Side-chain changes in a nanobody directed at glycine cleavage system H protein

The surface covered by the nanobody on glycine cleavage system H protein from Clavibacter sepedonicus comprised two strands joined by a lysine-bearing turn, a cluster of glutamates, and a small nonpolar patch on neighboring helical residues. All structures and binding outcomes described here were computed rather than measured.

Target sequence: MTDQTSLQYTAEHEWVLIDGDVATVGITSYAADKLGDVVFVELPAVGDELAGGSVVGEIESTKSVGELFAPIDGTVTEVNDDVVASPDLVNSDPFGAGWLVKVRFEALPTLLSHDEYVALVGE

Starting binder sequence: QVQLVESGGGLVQAGGSLRLSCAASGFTVSASNMAWFRRAPGKEREFVAAILGRRGSTYYTDSVKGRFTISRDHAKNTVSLQMNSLRPEDTAVYYCARVRAYSSYDDIDDVEYWGQGTRVTVSA

This is the structural model for those sequences.
């Protein structure tokens, strides 16, 4: 189970786990709850170059669509095929099995702390 | 900067058809959650139809299913509502809307931007 207080965040509801030069990215439980039952996830492909702040995917539920923003410049090294096959993992385990992509990066941008993210969403 | 401009409303007899159009500026329609709502005399605005995200999944309120078709044109950056087999109870002002991401397409409280509306009157 990922410790949410140690993660970094975007204003677009992505969480980021930094391990060396690799960032693991998913969406927060706040975003998953706002979406409702997730039925489709569109992710970038391994090898894609991401520009921080750009839309790189979509997450669709039975009542909404959310955009997946790249939190960081880098190259996609892994995508979670389990989430593409079983999109409800985004609802049931957003910080664990519901992770979306891994990105190799060179420069770490300024991201939000857990406290800053909680303040942003009014929790 | 964001603008939504509806057109195509008018007076039509029951059983007839109209096509509403919504021209968008300041954002890309084909990447957004777009919807039509309507306001009948004496009622609150209610959801009619939506087209969501890049996949363009469509949704309709029960009373219009099979009669109305929402679509969009990326090149023109427009959303359209083809309304067939119109009934007097379809009489309303129709509003084009952009709904927030991570929000319900059919909830008026989640609409970010509204158009000014176009009037549709269906006579018996």
């Amino acid at each position: 189970m990922t410790d949410q207080t140690s993660l970094q965040y975007t204003a677009e509801h992505e969480w980021v786990l930094i391990d060396g030069d690799v960032a693991t990215v998913g969406i927060t439980s706040y975003a998953a709850d706002k979406l409702g039952d997730v039925v489709f996830v569109e992710l970038p492909a391994v090898g894609d170059e991401l520009a921080g702040g750009s839309v790189v995917g979509e997450i669709e539920s039975t009542k909404s669509v959310g955009e997946l923003f790249a939190p960081i410049d880098g190259t996609v090294t892994e995508v979670n095929d389990d989430v593409v096959a079983s999109p409800d993992l985004v609802n049931s385990d957003p910080f664990g099995a519901g992770w979306l992509v891994k990105v190799r990066f060179e420069a770490l941008p300024t991201l939000l702390s857990h406290d800053e993210y909680v303040a942003l969403v009014g929790e | 900067q964001v603008q939504l401009v509806e057109s195509g409303g008018g007076l039509v007899q029951a059983g007839g058809s109209l096509r509403l159009s919504c021209a968008a500026s300041g954002f890309t329609v084909s990447a957004s959650n777009m919807a039509w709502f309507r306001r009948a005399p004496g009622k609150e605005r209610e959801f009619v139809a939506a087209i969501l995200g890049r996949r363009g999944s469509t949704y309709y309120t029960d009373s219009v299913k099979g009669r109305f078709t929402i679509s969009r044109d990326h090149a023109k950056n427009t959303v359209s509502l083809q309304m067939n087999s119109l009934r007097p109870e379809d009489t309303a002002v129709y509003y084009c809307a952009r709904v927030r991401a991570y929000s319900s397409y059919d909830d008026i409280d989640d609409v970010e931007y509204w158009g000014q509306g176009t009037r549709v009157t269906v006579s018996a």

Each variant was made from the best binder so far, the incumbent, and compared with it. Target residues are identified as such, and all others belong to the binder.

The first variant had lysine in place of Asn33, glycine in place of Arg55 and lysine in place of Ser104. Asn33, in CDR1, had hydrogen-bonded to the backbone of target Val65. Arg55, in CDR2, had rested against target Phe40 and paired with target Glu60, while Ser104, in CDR3, had grazed target Lys63. The variant was predicted to engage the target far less strongly than the incumbent did. No reliable pose emerged, and no single change could be blamed.

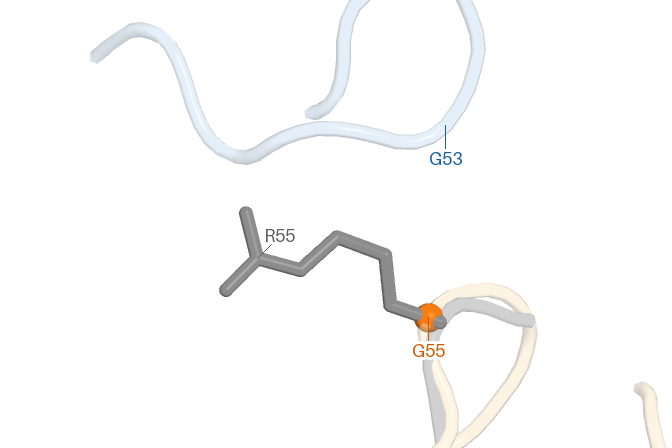
Glycine (orange) in place of Arg55 (gray), with target Gly53 (blue) and the old binder laid onto the new pose. These views use one predicted model apiece and draw its polar contacts as dashes; the discussion ignores those that don't recur across predictions.

Threonine in place of Ser57 altered a CDR2 residue hydrogen-bonded to target Glu60. It produced no appreciable shift in predicted binding and was not kept. Threonine made the same bond, suggesting that either hydroxyl served.

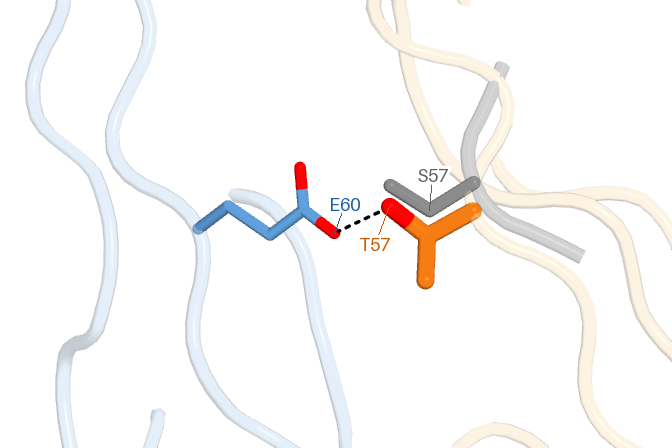
Threonine in place of Ser57, with target Glu60.

Threonine in place of Ser57 was next paired with glycine in place of Ser103, a CDR3 residue whose backbone bonded to target Ser64. Computed binding was essentially unaffected, and the incumbent stayed. Both positions retained their bonds, and small contact gains and losses elsewhere may have canceled.

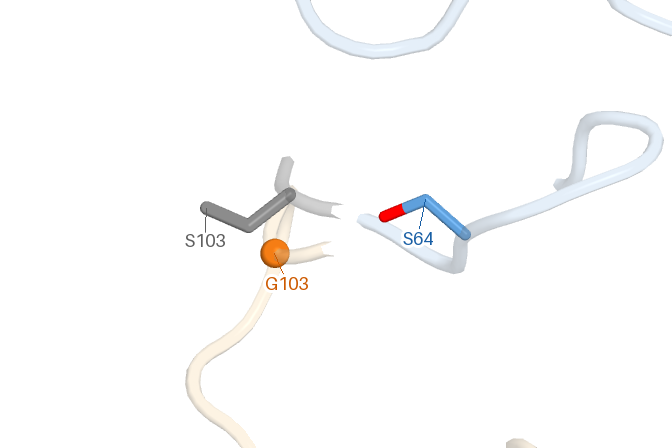
Glycine in place of Ser103, with target Ser64.

A CDR2 variant carried isoleucine in place of Leu52, phenylalanine in place of Arg54 and lysine in place of Arg55. Leu52 had lain against target Ser64 and Val65, and the arginines had formed salt bridges with target Glu42, Glu58 and Glu60. It behaved in the model as a severely compromised binder, without a dependable pose. Removing a positive charge beside acidic strands was a plausible cause, though not isolated.

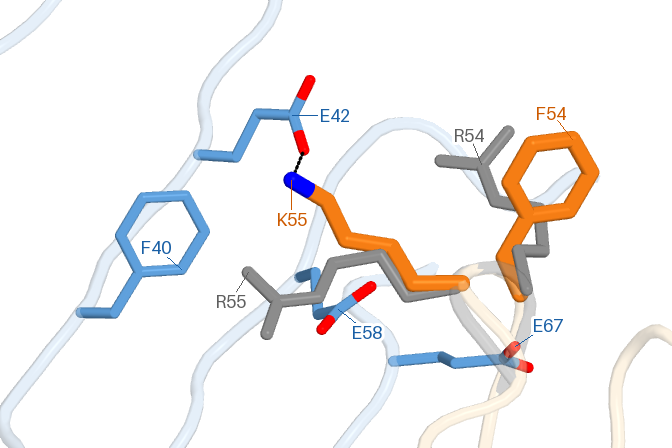
Phenylalanine in place of Arg54 and lysine in place of Arg55, with target Phe40, Glu42 and Glu58 and the old binder overlaid.

Phenylalanine in place of Gly53, which had brushed target Glu58 and Val65, came with asparagine in place of Ser57, the partner of target Glu60. Predicted engagement was far weaker than the incumbent's. The binder could not be placed with confidence; a ring replacing glycine may have crowded or distorted CDR2.

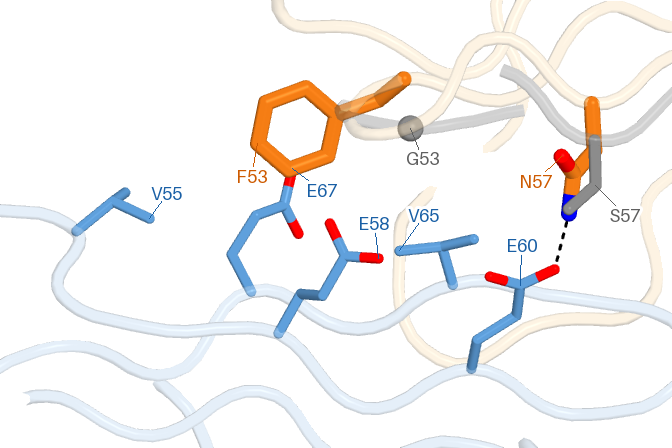
Phenylalanine in place of Gly53 and asparagine in place of Ser57, with target Glu58, Glu60 and Val65.

Glycine in place of Ser103, the backbone partner of target Ser64, was then tested alone. It brought a slight improvement in predicted binding and was carried forward. The bond persisted, so the serine side chain appeared dispensable, although the contacts did not explain the gain.

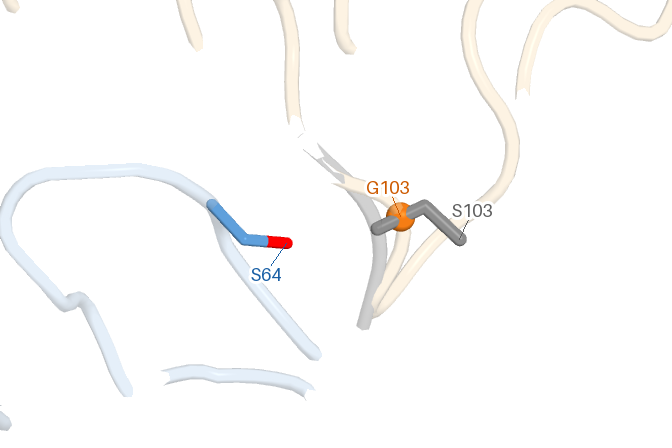
Glycine in place of Ser103, with target Ser64.

The next variant had arginine in place of Leu52, glycine in place of Tyr102 and serine in place of Gly103. Leu52 and Gly103 had both met target Ser64. Tyr102, in CDR3, had nestled among target His13, Ala31, Leu35 and Gly66 and bonded to the backbones of target Val65 and Glu67. The computed result was much poorer binding. No credible pose remained, possibly because glycine left the nonpolar patch uncovered or arginine fitted poorly in leucine's place.

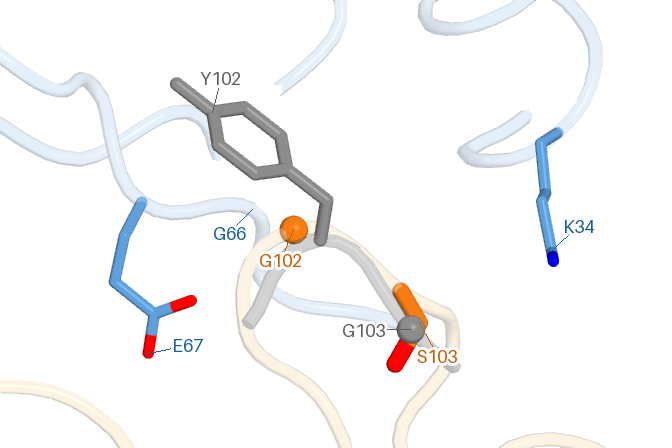
Glycine in place of Tyr102 and serine in place of Gly103, with target Lys34, Gly66 and Glu67 and the old binder overlaid.

CDR3 then received proline in place of Ala101, phenylalanine in place of Tyr102 and lysine in place of Tyr105. Ala101 had skimmed target Val65, Tyr102 had covered the nonpolar patch, and Tyr105 had held target Lys63 through packing and a backbone bond. The variant behaved as an improved binder in the prediction and became the incumbent. Proline made only light contact, phenylalanine still covered the patch, and lysine added a bond to the backbone of target Thr62. That bond or a stiffer loop may have helped, but the changes were not separated.

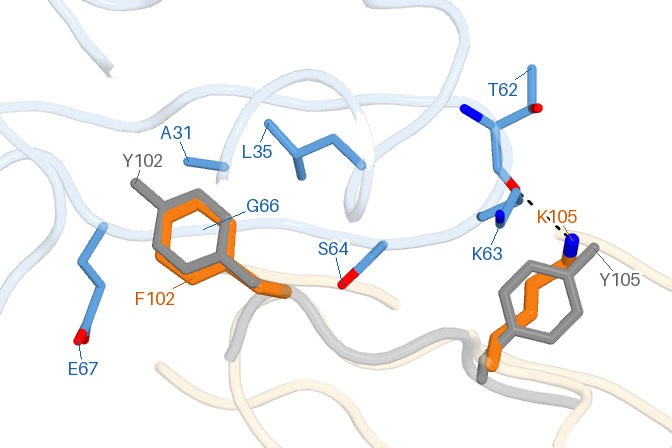
Phenylalanine in place of Tyr102 and lysine in place of Tyr105, with target Ala31, Leu35, Thr62 and Lys63.

Tyrosine in place of Phe102 returned a hydroxyl to the ring lying against target Ala31, Leu35 and Gly66. This variant was predicted to engage the target more strongly than the incumbent did, and replaced it. Tyrosine regained contact with target His13 and the bond to the backbone of target Glu67, suggesting that this site suited a ring with a polar tip. The preceding gain had therefore probably come despite phenylalanine.

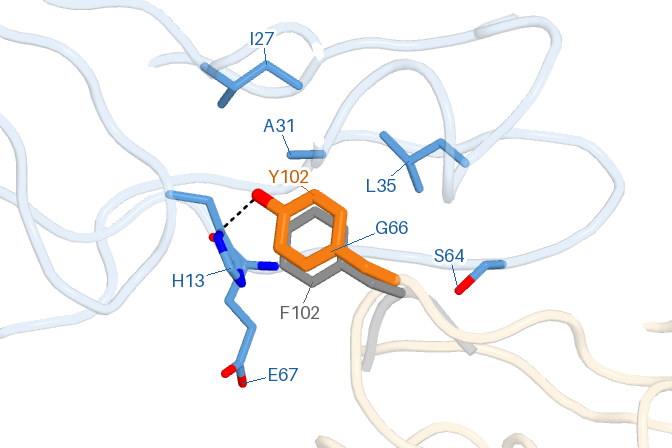
Tyrosine in place of Phe102, with target His13, Ala31, Leu35 and Glu67.

Glycine in place of Arg55, which had leaned on target Phe40, was combined with tyrosine in place of Lys105, which had contacted target Thr62 and Lys63. The pair caused a steep decline in predicted binding and left the pose uncertain. Glycine at 55 had now appeared in two heavy losses, pointing tentatively to the missing arginine.

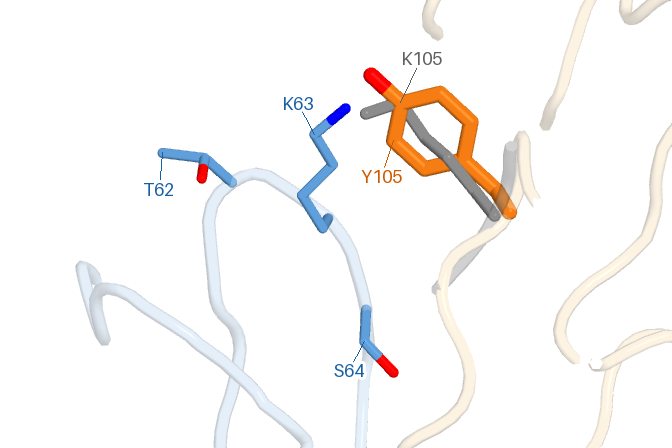
Tyrosine in place of Lys105, with target Thr62, Lys63 and Ser64.

Phenylalanine in place of Tyr102, on the nonpolar patch, was accompanied by proline in place of Ile108, a CDR3 residue without lasting target contact. The modelled outcome was poorer binding. The ring kept its packing but lost the bond to target Glu67, consistent with a useful hydroxyl, although proline may also have disturbed the loop.

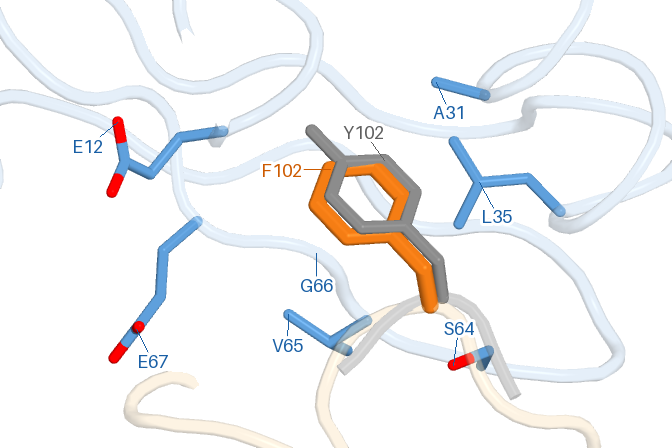
Phenylalanine in place of Tyr102, with target Ala31, Leu35 and Glu67.

Serine in place of Asn33, which had bonded to and lain against target Val65, came with asparagine in place of Ser104, which had scarcely reached target Lys63. The variant behaved in the model much like the incumbent and was not adopted. Ser33 lost the bond, as did Tyr102 with target Glu67, while Asn104 settled against target Lys63, perhaps compensating.

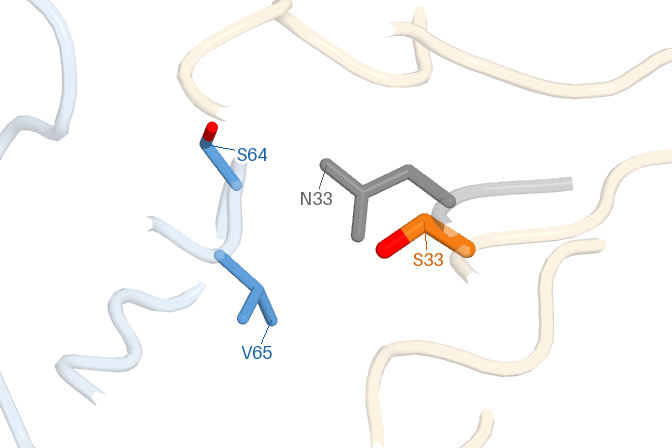
Serine in place of Asn33, with target Ser64 and Val65.

Another variant had serine in place of Pro101, which had lightly touched target Ser64 through Glu67, and tyrosine in place of Lys105, the partner of target Thr62 and Lys63. It was predicted to engage the target more strongly, and both changes were kept. Ser101 bonded to the backbone of target Glu67, while Tyr105 held target Lys63 without the bond to target Thr62. Serine's new bond and tyrosine's broad ring could each have contributed. Tyrosine's presence here further implicated glycine at 55 in the earlier paired loss.

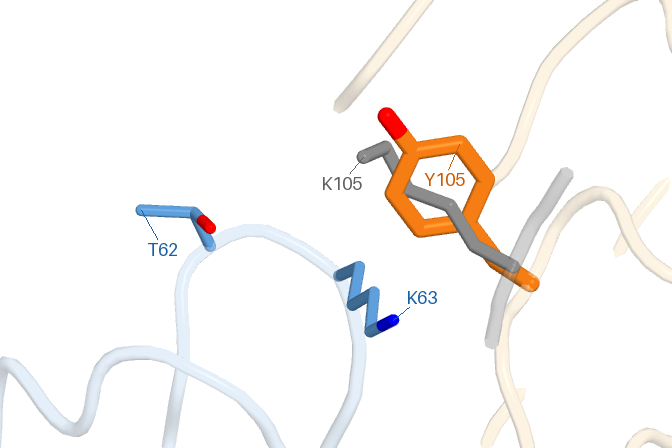
Tyrosine in place of Lys105, with target Thr62 and Lys63.

Leucine in place of both Arg54 and Arg55 was combined with histidine in place of Gly103. The arginines had paired with target Glu42 and Glu60, and Gly103 had bonded to target Ser64. A large decline in computed binding followed, with no trustworthy pose. Leucine's inability to form salt bridges was a likely cause, though histidine's bulk could not be excluded.

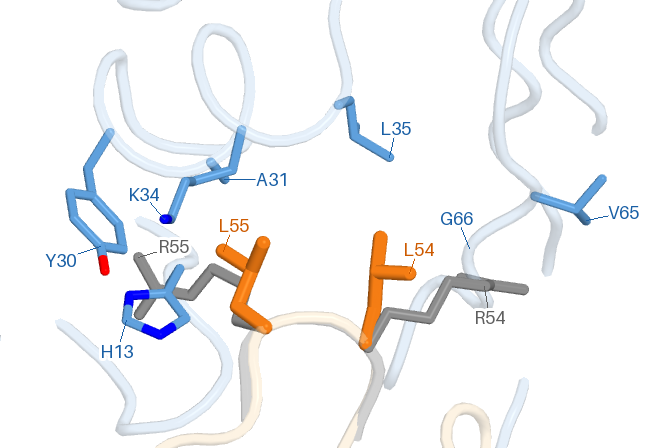
Leucine in place of Arg54 and Arg55, with target His13, Tyr30, Lys34 and Leu35 and the old binder overlaid.

Glutamine in place of Tyr105 changed the side chain resting on target Lys63. The prediction was poorer binding. Glutamine preserved both the packing and the backbone bond, so the local contacts did not explain the loss. A ring may cover lysine's aliphatic stem better, and Arg54 also lost its salt bridge to target Glu42.

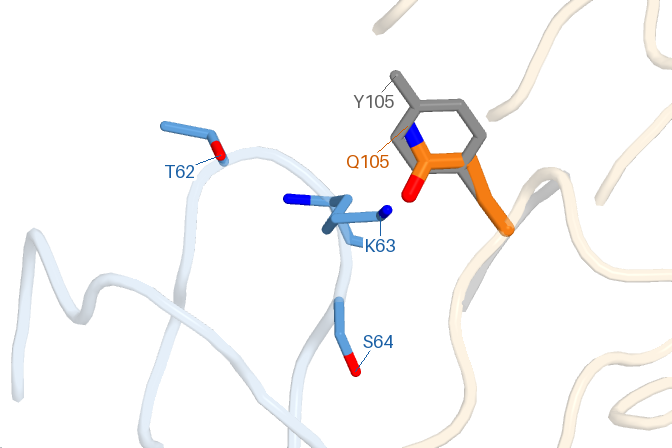
Glutamine in place of Tyr105, with target Thr62, Lys63 and Ser64.

Aspartate in place of Ser104 put a charge where serine had grazed target Lys34, Lys63 and Ser64. The variant was modelled as about equivalent to the incumbent, which stayed. Aspartate formed a salt bridge with target Lys63, possibly offset by the loss of the one between Arg54 and target Glu42.

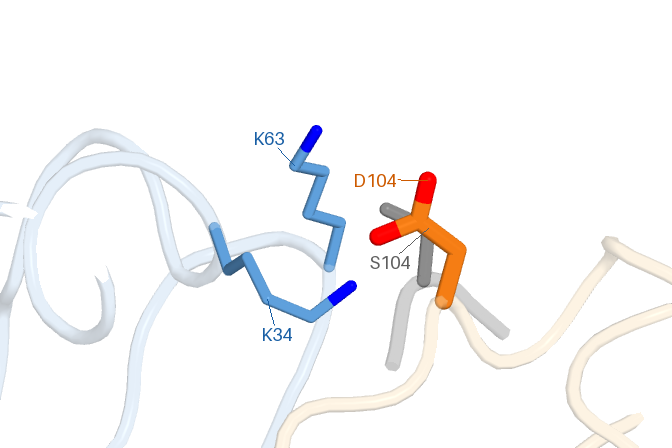
Aspartate in place of Ser104, with target Lys34 and Lys63.

Glycine in place of Asn33 altered the residue bonded to the backbone of target Val65. This variant was predicted to engage the target less strongly than the incumbent did. Glycine hardly reached that residue, and the missing bond or a looser CDR1 probably accounted for the decline.

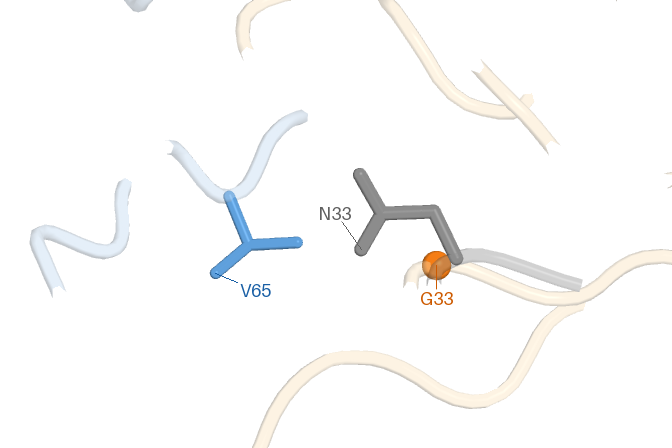
Glycine in place of Asn33, with target Val65.

The best design overall had serine in place of Ala101 and glycine in place of Ser103. Its interface was modelled with confidence, and its predicted binding was far better than that of the start.

Final binder sequence: QVQLVESGGGLVQAGGSLRLSCAASGFTVSASNMAWFRRAPGKEREFVAAILGRRGSTYYTDSVKGRFTISRDHAKNTVSLQMNSLRPEDTAVYYCARVRSYGSYDDIDDVEYWGQGTRVTVSA

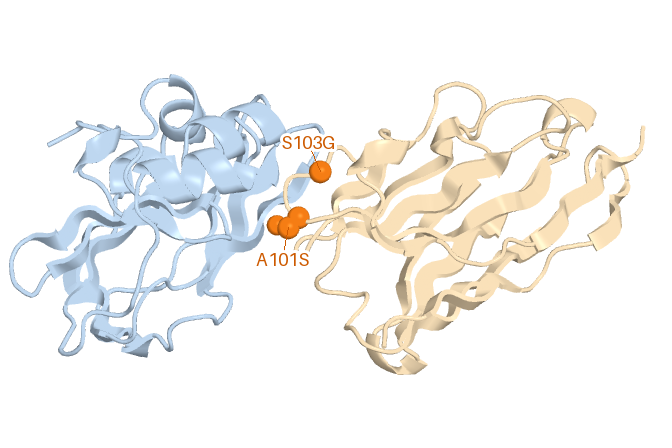
The final complex, with the target pale blue, the binder pale orange and the side chains that differ from the start as orange spheres.

The predictions favored a CDR3 that hydrogen-bonded along target Lys63 to Glu67, with serine at 101, tyrosine at 102 over the nonpolar patch, glycine by a small margin at 103, and tyrosine rather than glutamine at 105. Tyrosine was preferred to phenylalanine at 102, although its bond to target Glu67 was absent from the final model. Elsewhere they favored arginines at 54 and 55 facing the target's glutamates and asparagine at 33 reaching its backbone. Leucine at 52 supplied packing, position 57 accepted serine or threonine, and 104 tolerated small polar residues. The predictions disfavored glycine at 33 and, on the evidence of combined changes only, removal of either arginine, loss of the ring at 102 and bulk at 53.